Researcher: This site on a LytTR family transcriptional regulator from Lacihabitans mixes greasy side chains with charges of both signs. An antibody Fv must cover the former while finding partners for the latter.

Target: MALKNLHIIRNIELDPEDILMFESDVNYSLIWLQNGRKLTVAKTLKQISEIVKDAPFVRVNRQVMLNAFHVKCLGDNTNKQTVELNNGVKITFSRRRAADAQNYIQKYLIN

Starting Fv: VH: QVQLQESGPGLVKPSETLSLTCSISGVSLDNRSWSWIRQSPGKGLEWIGYIVEDEIKAYNPSLKSRLTISVDTSKNQFSLKITSVTAADTAVYYCASQRTSDDTGIEYWGQGTPVTVSS VL: EIVLTQSPATLSVSPGGRASLSCRASQSVSNYLSWYQQKPGQAPRLVIYGASNRATDISPRFSGSRSGTDFNLTISRMQSGDFAVYFCQQSSSTPLTFGQGTKLEIK

Backbone model:
């Protein structure tokens, strides 16, 4: 099914495929775009998660909610608690979320 | 000081492509929506579309099949192309900008450039 | 598409008087409504954003208000520079839309 555009910022039409991840920074969140640019939004990851609940985003730690469509690989045999995104960025799972987040991400790595 | 300046041909023949450029100075491209808006006596002010962060676009559905909006960050410019123009595309064209936030308005406008579509 | 209907089409006010301009949205736009002033030969100028917030360098004589889908721009102690066409504009959803304008002219 085609995913609907997101309105994390009211009138800004965001295609879920353009979003690499969300990153929390104290008083705001950053939307990391595939093209390397970032948008700042005055919303928490919790607030964003409600807006994006029907798209393939998964919280991996306190600061990061990533797009499972843009995962390159999960960590290798020496670092199983990491995920690498298509832009080369590596994120560490929180201990509490690691099992569930890895299982969620695995569904999108099958191809 | 923020300045937005439209440029391009003021006269375009029917069926050809309208092409405009907006030069930007005094403000960062980041966290801003960059819009084209036109104004005609018959239709008033009409939002054409925007581009955000080089890739996020929205176009007015009435024009969508004929529109391209793009940005050249190295030149601090963004542009508008409308293909297959008719007399209905005759208007004053503005480039404009607002912050990407929920509670904002269009705070920066170019002076506007008139474009006439005529044989 | 959200339609914004402005009334009246023309409003005549004496200098020093008070003007009230109306904008009605065809559906909820929350507070995402802006007002612009346009003088002949010039681009629109932002006056009010977020229904009631004055833009930078706009006189406190200008105020905006909302009641449901009805929005008002009020200008007190009218000065010569206030006679212009005023447009409302919604930014709740795309396509972004403008009202047809209210011409505010000297009585």
């Amino acid at each position: 099914m085609a995913l609907k555009n997101l309105h994390i910022i009211r009138n800004i039409e965001l295609d879920p495929e353009d979003i690499l991840m969300f990153e929390s920074d104290v008083n705001y969140s950053l939307i990391w775009l595939q093209n390397g640019r970032k948008l700042t939004v005055a919303k928490t990851l919790k607030q964003i998660s409600e807006i994006v609940k029907d798209a393939p985003f998964v919280r991996v730690n306190r600061q990061v909610m990533l797009n499972a469509f843009h995962v390159k690989c999960l960590g290798d045999n020496t670092n199983k608690q990491t995920v690498e995104l298509n832009n080369g960025v590596k994120i560490t799972f929180s201990r509490r979320r690691a099992a569930d987040a890895q299982n969620y991400i695995q569904k999108y790595l099958i191809n | 000081q923020v300045q937005l300046q439209e440029s391009g041909p003021g006269l375009v023949k029917p069926s050809e492509t309208l092409s405009l450029t907006c030069s930007i100075s005094g403000v960062s491209l980041d966290n801003r929506s960059w819009s084209w808006i036109r104004q005609s006596p018959g239709k008033g002010l009409e939002w054409i579309g925007y581009i955000v962060e080089d890739e996020i676009k929205a176009y007015n559905p009435s024009l969508k099949s004929r529109l391209t909006i793009s940005v050249d960050t190295s030149k601090n410019q963004f542009s508008l192309k409308i293909t297959s123009v008719t007399a209905a595309d005759t208007a004053v064209y503005y480039c404009a900008s607002q912050r990407t936030s929920d509670d904002t308005g269009i705070e920066y406008w170019g002076q506007g450039t008139p474009v006439t579509v005529s044989s | 598409e959200i339609v914004l209907t402005q009334s009246p089409a023309t409003l005549s006010v004496s200098p020093g008087g008070r003007a009230s301009l109306s904008c009605r949205a065809s559906q909820s736009v929350s507070n995402y409504l802006s007002w612009y002033q346009q003088k002949p030969g010039q681009a629109p100028r932002l006056v009010i954003y977020g229904a009631s917030n004055r833009a930078t360098d706009i006189s406190p004589r200008f105020s905006g208000s909302r009641s449901g889908t009805d929005f008002n721009l009020t200008i007190s102690r009218m000065q010569s520079g206030d006679f212009a066409v005023y447009f409302c504009q919604q930014s709740s959803s795309t396509p972004l839309t403008f009202g047809q304008g209210t011409k505010l002219e000297i009585k």

Modeller: Every structure and binding outcome here is computed, not measured. Numbering is sequential along each chain; residues marked neither heavy nor light are the target's. The best design so far serves as the template.

Researcher: How does the mutant with heavy aspartate 30 to glycine and light threonine 94 to serine compare with the starting template?

Modeller: Its predicted affinity falls far short, with no reliable pose. Glycine cannot keep the salt bridge to Arg37, and serine may hold Glu13 less firmly than threonine's hydrogen bond does.

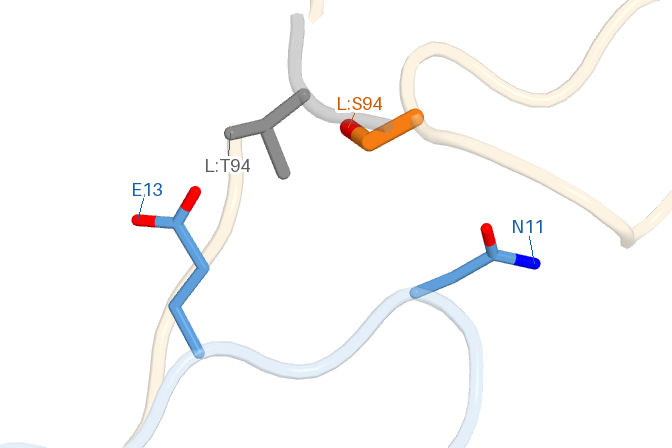
Light threonine 94 to serine near Asn11 and Glu13, with the old side chain gray, the new orange and the target blue. Dashes in these pictures mark polar contacts in a single prediction; the description keeps to bonds found in a majority of the models.

Researcher: Do heavy alanine 58 to phenylalanine, heavy aspartate 102 to glutamate and light serine 91 to asparagine bind more or less avidly?

Modeller: Far less avidly, by prediction, and the placement is uncertain. Heavy Asp102 bonds to Lys43 and the Arg10 backbone, which extra length might upset, but the culprit isn't isolated.

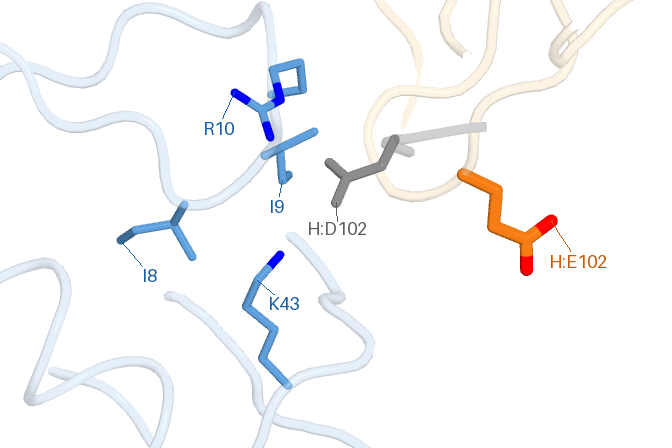
Heavy aspartate 102 to glutamate, overlaid on the template's pose near Arg10 and Lys43.

Researcher: With heavy leucine 29 to glycine and heavy serine 101 to tyrosine, does binding go down?

Modeller: Yes, it drops steeply in the prediction, leaving no trustworthy pose. The originals only graze Arg37 and Ile9 respectively, so contacts don't explain it.

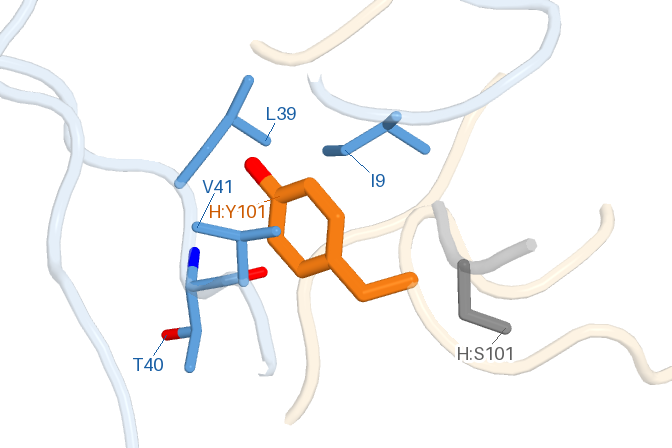
Heavy serine 101 to tyrosine, overlaid on the template's pose near Ile9 and Leu39.

Researcher: Explain how heavy valine 52 to leucine, aspartate 54 to valine and glutamate 55 to aspartate change binding.

Modeller: They severely erode predicted binding, and no convincing complex emerges. Valine forfeits a salt bridge to Arg37, while the other substitutions may disturb contacts with Leu39 and Asn35.

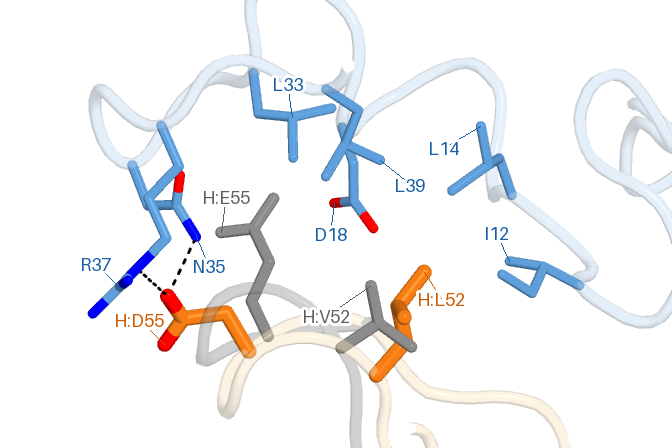
Heavy valine 52 to leucine and glutamate 55 to aspartate near Asp18, Asn35 and Leu39.

Researcher: What are light serine 92 to tyrosine and serine 93 to arginine likely to do?

Modeller: Enhance predicted binding, so both enter the template. Where serine hardly reached, light Tyr92 lies against Arg10 and hydrogen-bonds to it through the backbone; aromatic rings suit arginine's flat, charged end. Light Arg93 merely brushes Glu13, and some Asn11 contacts disappear.

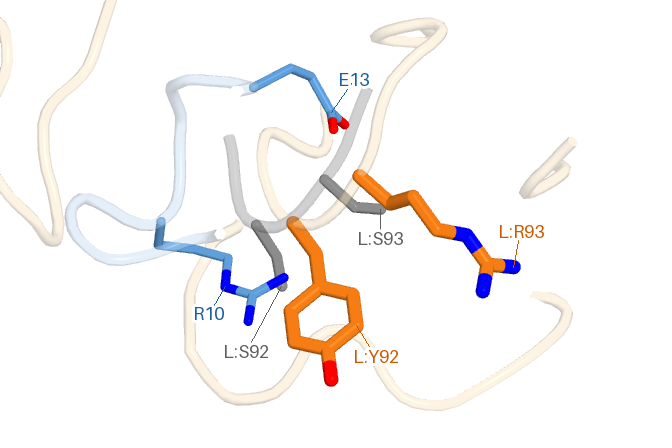
Light serine 92 to tyrosine and serine 93 to arginine beside Arg10 and Glu13.

Researcher: How do heavy tyrosine 50 to aspartate, aspartate 54 to tyrosine and alanine 58 to serine compare?

Modeller: They fall well below the template, with no dependable predicted pose. Heavy Tyr50 covers Ile12 and hydrogen-bonds to the Asn11 and Glu13 backbone, probably beyond aspartate's reach. Heavy 54 also loses its charge.

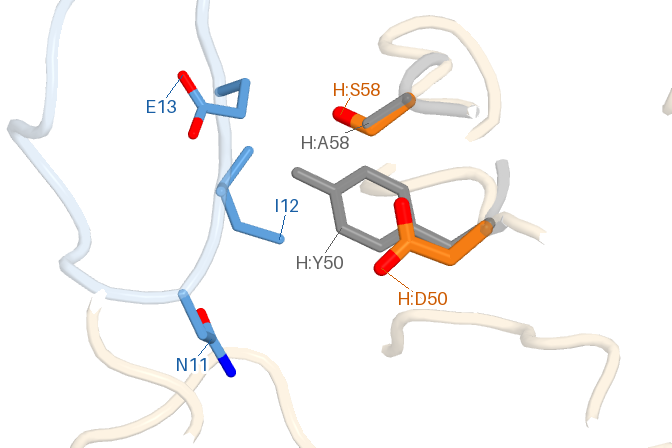
Heavy tyrosine 50 to aspartate and alanine 58 to serine, overlaid on the template's pose near Ile12 and Glu13.

Researcher: More or less avid with heavy aspartate 30 to threonine and isoleucine 56 to tyrosine?

Modeller: Much less, the prediction says, without settling on a pose. Threonine cannot form the Arg37 salt bridge, and tyrosine may be too bulky where isoleucine nestles against Leu14 and Leu33.

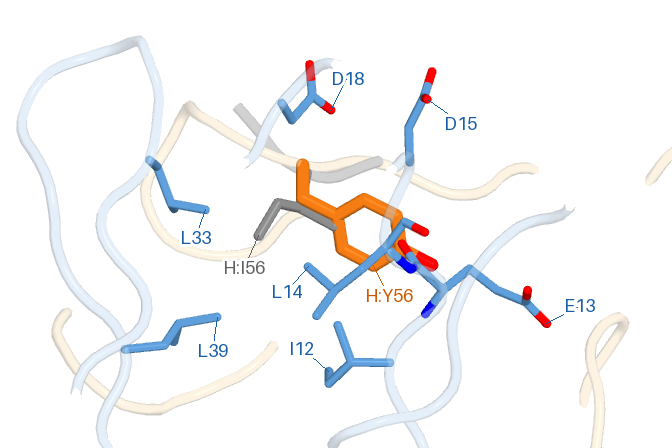
Heavy isoleucine 56 to tyrosine, overlaid on the template's pose near Leu14 and Leu33.

Researcher: If I introduce heavy glutamate 53 to tryptophan, glutamate 55 to leucine and threonine 100 to valine, does binding drop?

Modeller: No, predicted binding rises, and all three carry forward. Heavy Trp53 rests on Arg37 and hydrogen-bonds to the Lys38 backbone, though heavy 53 and 30 both lose their Arg37 salt bridges. Heavy Leu55 packs against Asp18, Leu33, Gln34 and Asn35, probably relieving glutamate's repulsion from Asp18. Heavy Val100 keeps Ile12 and trades Leu39 for Ile9.

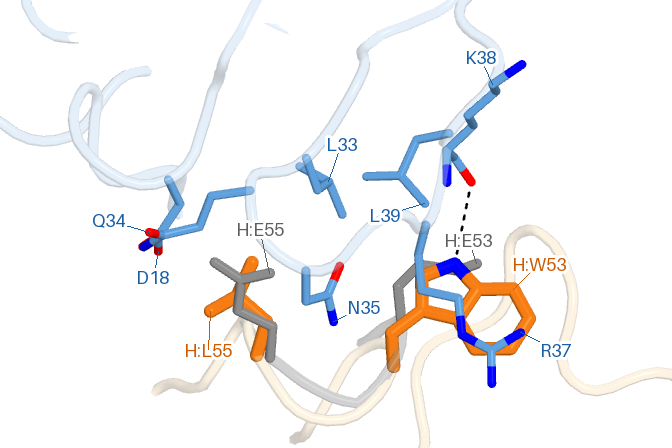
Heavy glutamate 53 to tryptophan and glutamate 55 to leucine near Asp18, Leu33 and Arg37.

Researcher: How do heavy leucine 55 to histidine and glutamine 98 to lysine change binding?

Modeller: They sharply erode it in the model. Histidine exchanges leucine's packing for hydrogen bonds to Asp18 and Asn35, perhaps a poor trade, since heavy Ile56 also leaves Leu33. Heavy 98 only skims Asn11 either way.

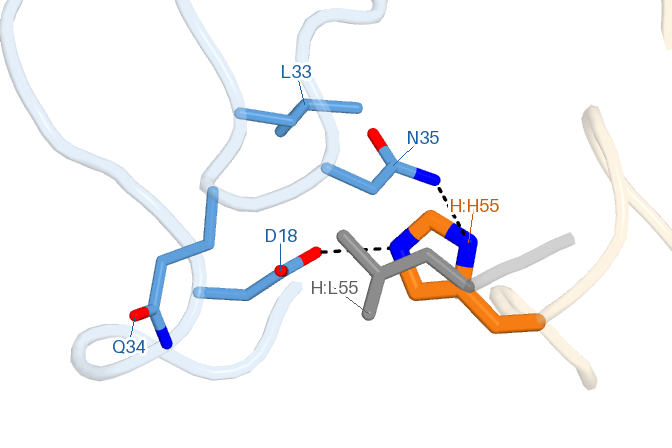
Heavy leucine 55 to histidine near Asp18, Leu33 and Asn35.

Researcher: What is heavy aspartate 54 to glutamate likely to do?

Modeller: Enhance computed binding, making this mutant the template. Aspartate hydrogen-bonds to Asn35 at this stage; glutamate instead forms a salt bridge with Arg37, presumably thanks to its extra methylene.

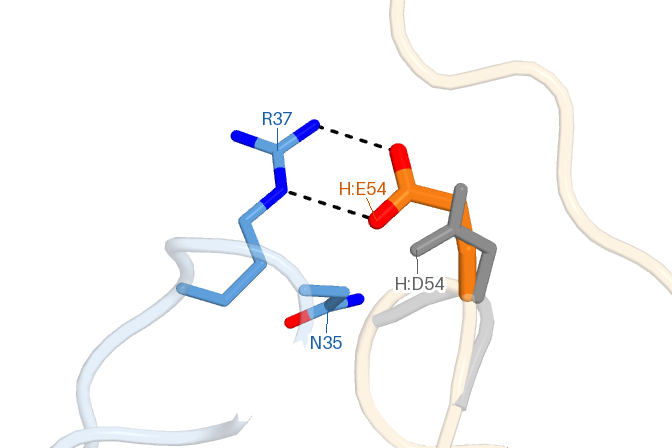
Heavy aspartate 54 to glutamate beside Asn35 and Arg37.

Researcher: How do heavy valine 100 to phenylalanine and light serine 91 to asparagine compare?

Modeller: They outperform the template in prediction, and both stay. Valine touches Ile9 and Ile12; the ring adds Ile31, Leu39 and Val41, apparently filling a hydrophobic hollow. Light Asn91, previously part of a losing mutant, hydrogen-bonds to Asn11, which serine only grazed. Either could contribute.

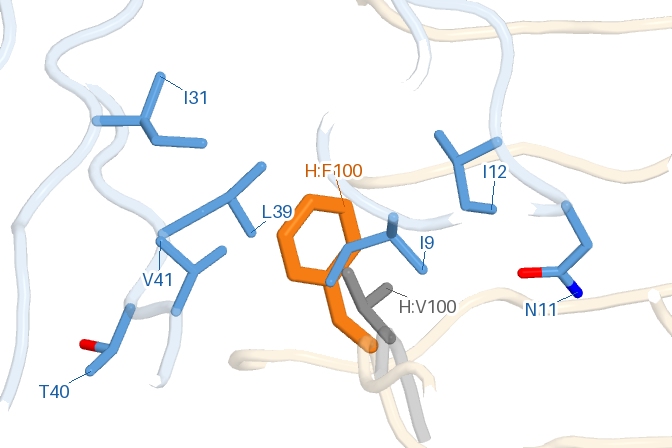
Heavy valine 100 to phenylalanine among Ile9, Ile12, Ile31, Leu39 and Val41.

Researcher: Does light tyrosine 32 to tryptophan bind more or less avidly?

Modeller: Less avidly, as modelled. Both rings lie against Arg10, but heavy-chain contacts with Lys38, Leu39 and Thr40 are lost, suggesting the larger ring shifts the Fv.

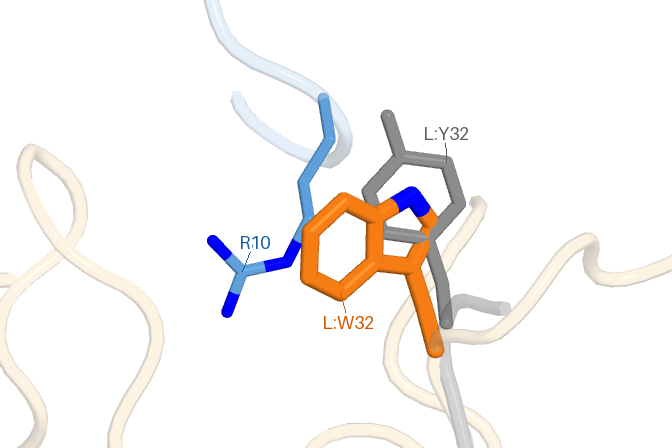
Light tyrosine 32 to tryptophan beside Arg10.

Researcher: With heavy glutamate 54 to glycine and leucine 55 to glutamate, does binding go down?

Modeller: Yes, predicted binding plunges, and no pose is credible. Glycine surrenders the bonds to Asn35 and Arg37, while glutamate would return negative charge to Asp18's neighbourhood.

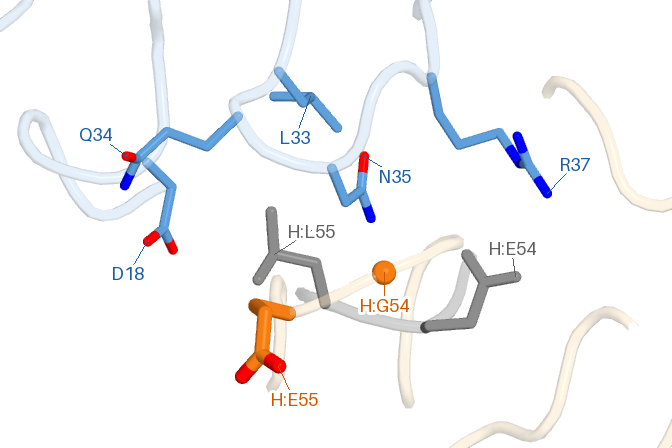
Heavy glutamate 54 to glycine and leucine 55 to glutamate near Asp18, Asn35 and Arg37.

Researcher: Explain the effect of heavy tryptophan 53 to asparagine and glutamate 54 to arginine.

Modeller: They greatly erode predicted binding, leaving the pose unresolved. Asparagine offers less surface to Arg37 and Leu39, and arginine probably turns attraction to Arg37 into repulsion.

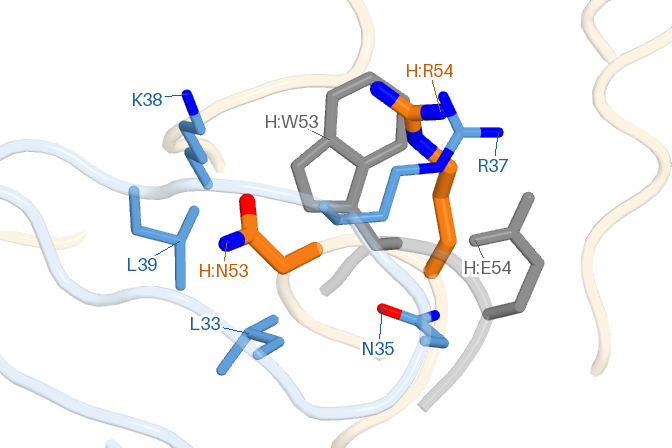
Heavy tryptophan 53 to asparagine and glutamate 54 to arginine, overlaid on the template's pose near Arg37 and Leu39.

Researcher: What are heavy tryptophan 53 to glutamine, leucine 55 to valine and phenylalanine 100 to valine likely to do?

Modeller: Diminish predicted binding greatly. Glutamine preserves tryptophan's contacts, but heavy Val55 retains only Asn35, and heavy Val100 lets go of Ile12, Ile31 and Val41. The underfilled hollow is a plausible cause.

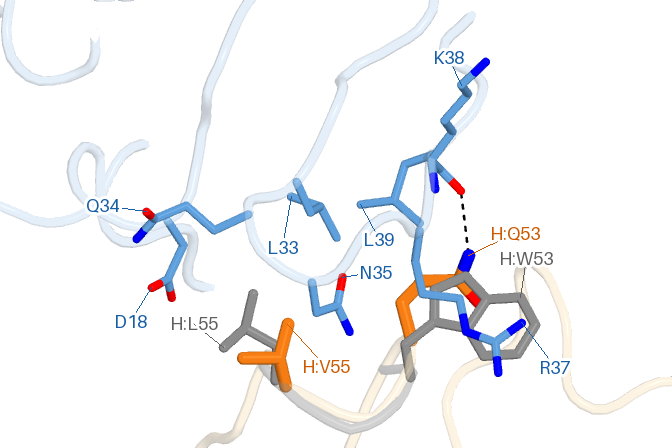
Heavy tryptophan 53 to glutamine and leucine 55 to valine near Leu33, Asn35 and Arg37.

Researcher: How do heavy asparagine 31 to lysine and light leucine 96 to threonine compare?

Modeller: Their computed affinity falls far short. Heavy Asn31 touches Leu39 and hydrogen-bonds to the Thr40 backbone, whereas lysine finds no lasting partner. Light 96 loses only a faint Asn11 contact, so I suspect the lysine.

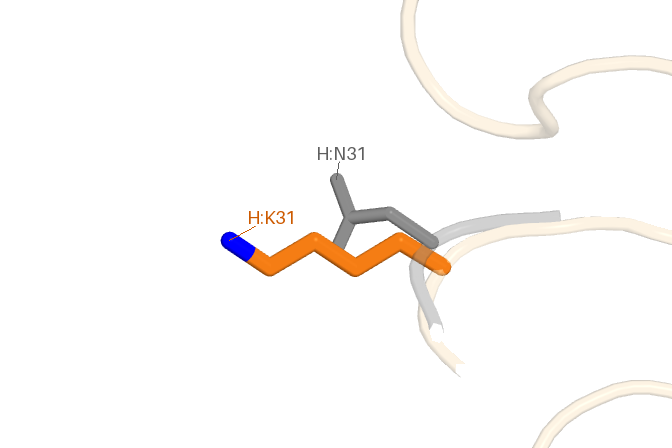
Heavy asparagine 31 to lysine, with the template overlaid on the new pose and no target residue close enough to draw.

Researcher: More or less avid with heavy leucine 55 to valine alone?

Modeller: About equally avid in prediction, so the template stands. Valine keeps Asn35 but misses Asp18 and Leu33, making those contacts look dispensable. That points to heavy 53 or 100 in the earlier triple mutant.

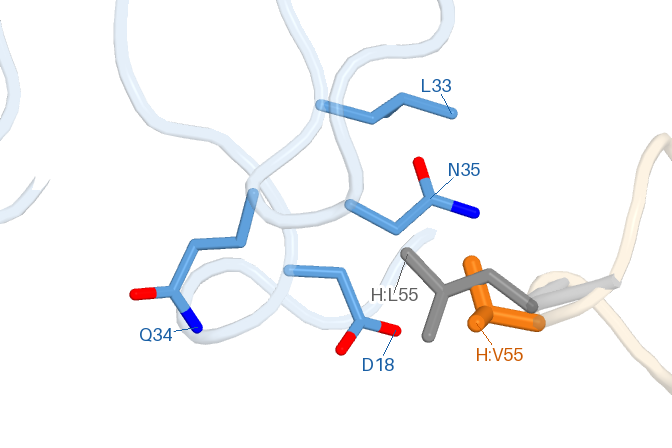
Heavy leucine 55 to valine near Asp18, Leu33 and Asn35.

Researcher: With heavy serine 101 to glycine, does binding drop?

Modeller: Yes, steeply in the model. Serine barely meets Ile9 and glycine barely meets Arg10, yet other heavy residues lose packing against Leu39 and Thr40. Glycine may loosen the loop, though contacts cannot establish that.

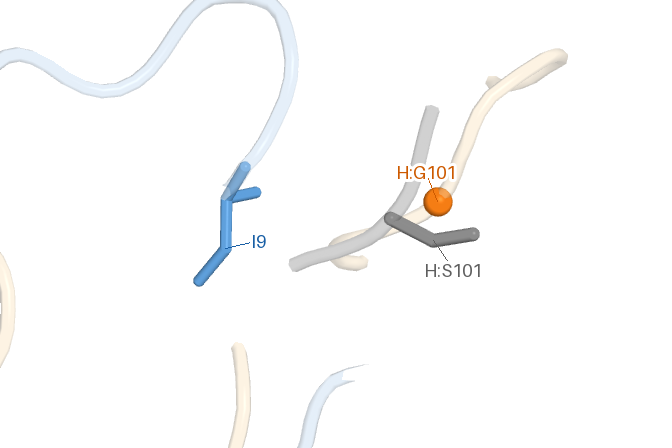
Heavy serine 101 to glycine near Ile9.

Researcher: Which design comes out best?

Modeller: The template carrying heavy Trp53, Glu54, Leu55 and Phe100 with light Asn91, Tyr92 and Arg93. It is predicted to bind far better than the start, with a confidently modelled interface.

Its sequence: VH: QVQLQESGPGLVKPSETLSLTCSISGVSLDNRSWSWIRQSPGKGLEWIGYIVWELIKAYNPSLKSRLTISVDTSKNQFSLKITSVTAADTAVYYCASQRFSDDTGIEYWGQGTPVTVSS VL: EIVLTQSPATLSVSPGGRASLSCRASQSVSNYLSWYQQKPGQAPRLVIYGASNRATDISPRFSGSRSGTDFNLTISRMQSGDFAVYFCQQNYRTPLTFGQGTKLEIK

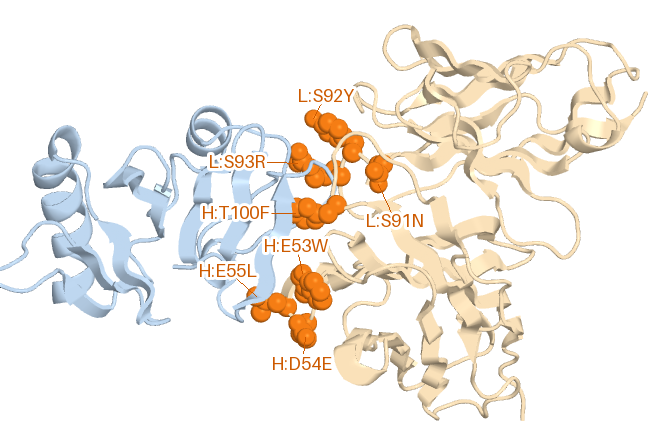
The whole final complex, target pale blue and binder pale orange, with substituted side chains as orange spheres.

Researcher: So what does this target want?

Modeller: The predictions favor a large hydrophobic ring at heavy 100, against Ile9, Ile12, Ile31, Leu39 and Val41. Around Arg37 they favor tryptophan at heavy 53 and glutamate at heavy 54, followed by aliphatic residues at heavy 55 and 56. Tyrosines at light 32 and 92 suit Arg10, and light Asn91 suits Asn11. The favored designs also retain heavy Asn31, Tyr50 and Asp102, which hydrogen-bond to the target backbone.

The predictions discourage tryptophan at light 32 and glycine at heavy 101. Less certainly, because these came with other substitutions, they argue against acid beside Asp18, positive charge facing Arg37 and lysine at heavy 31.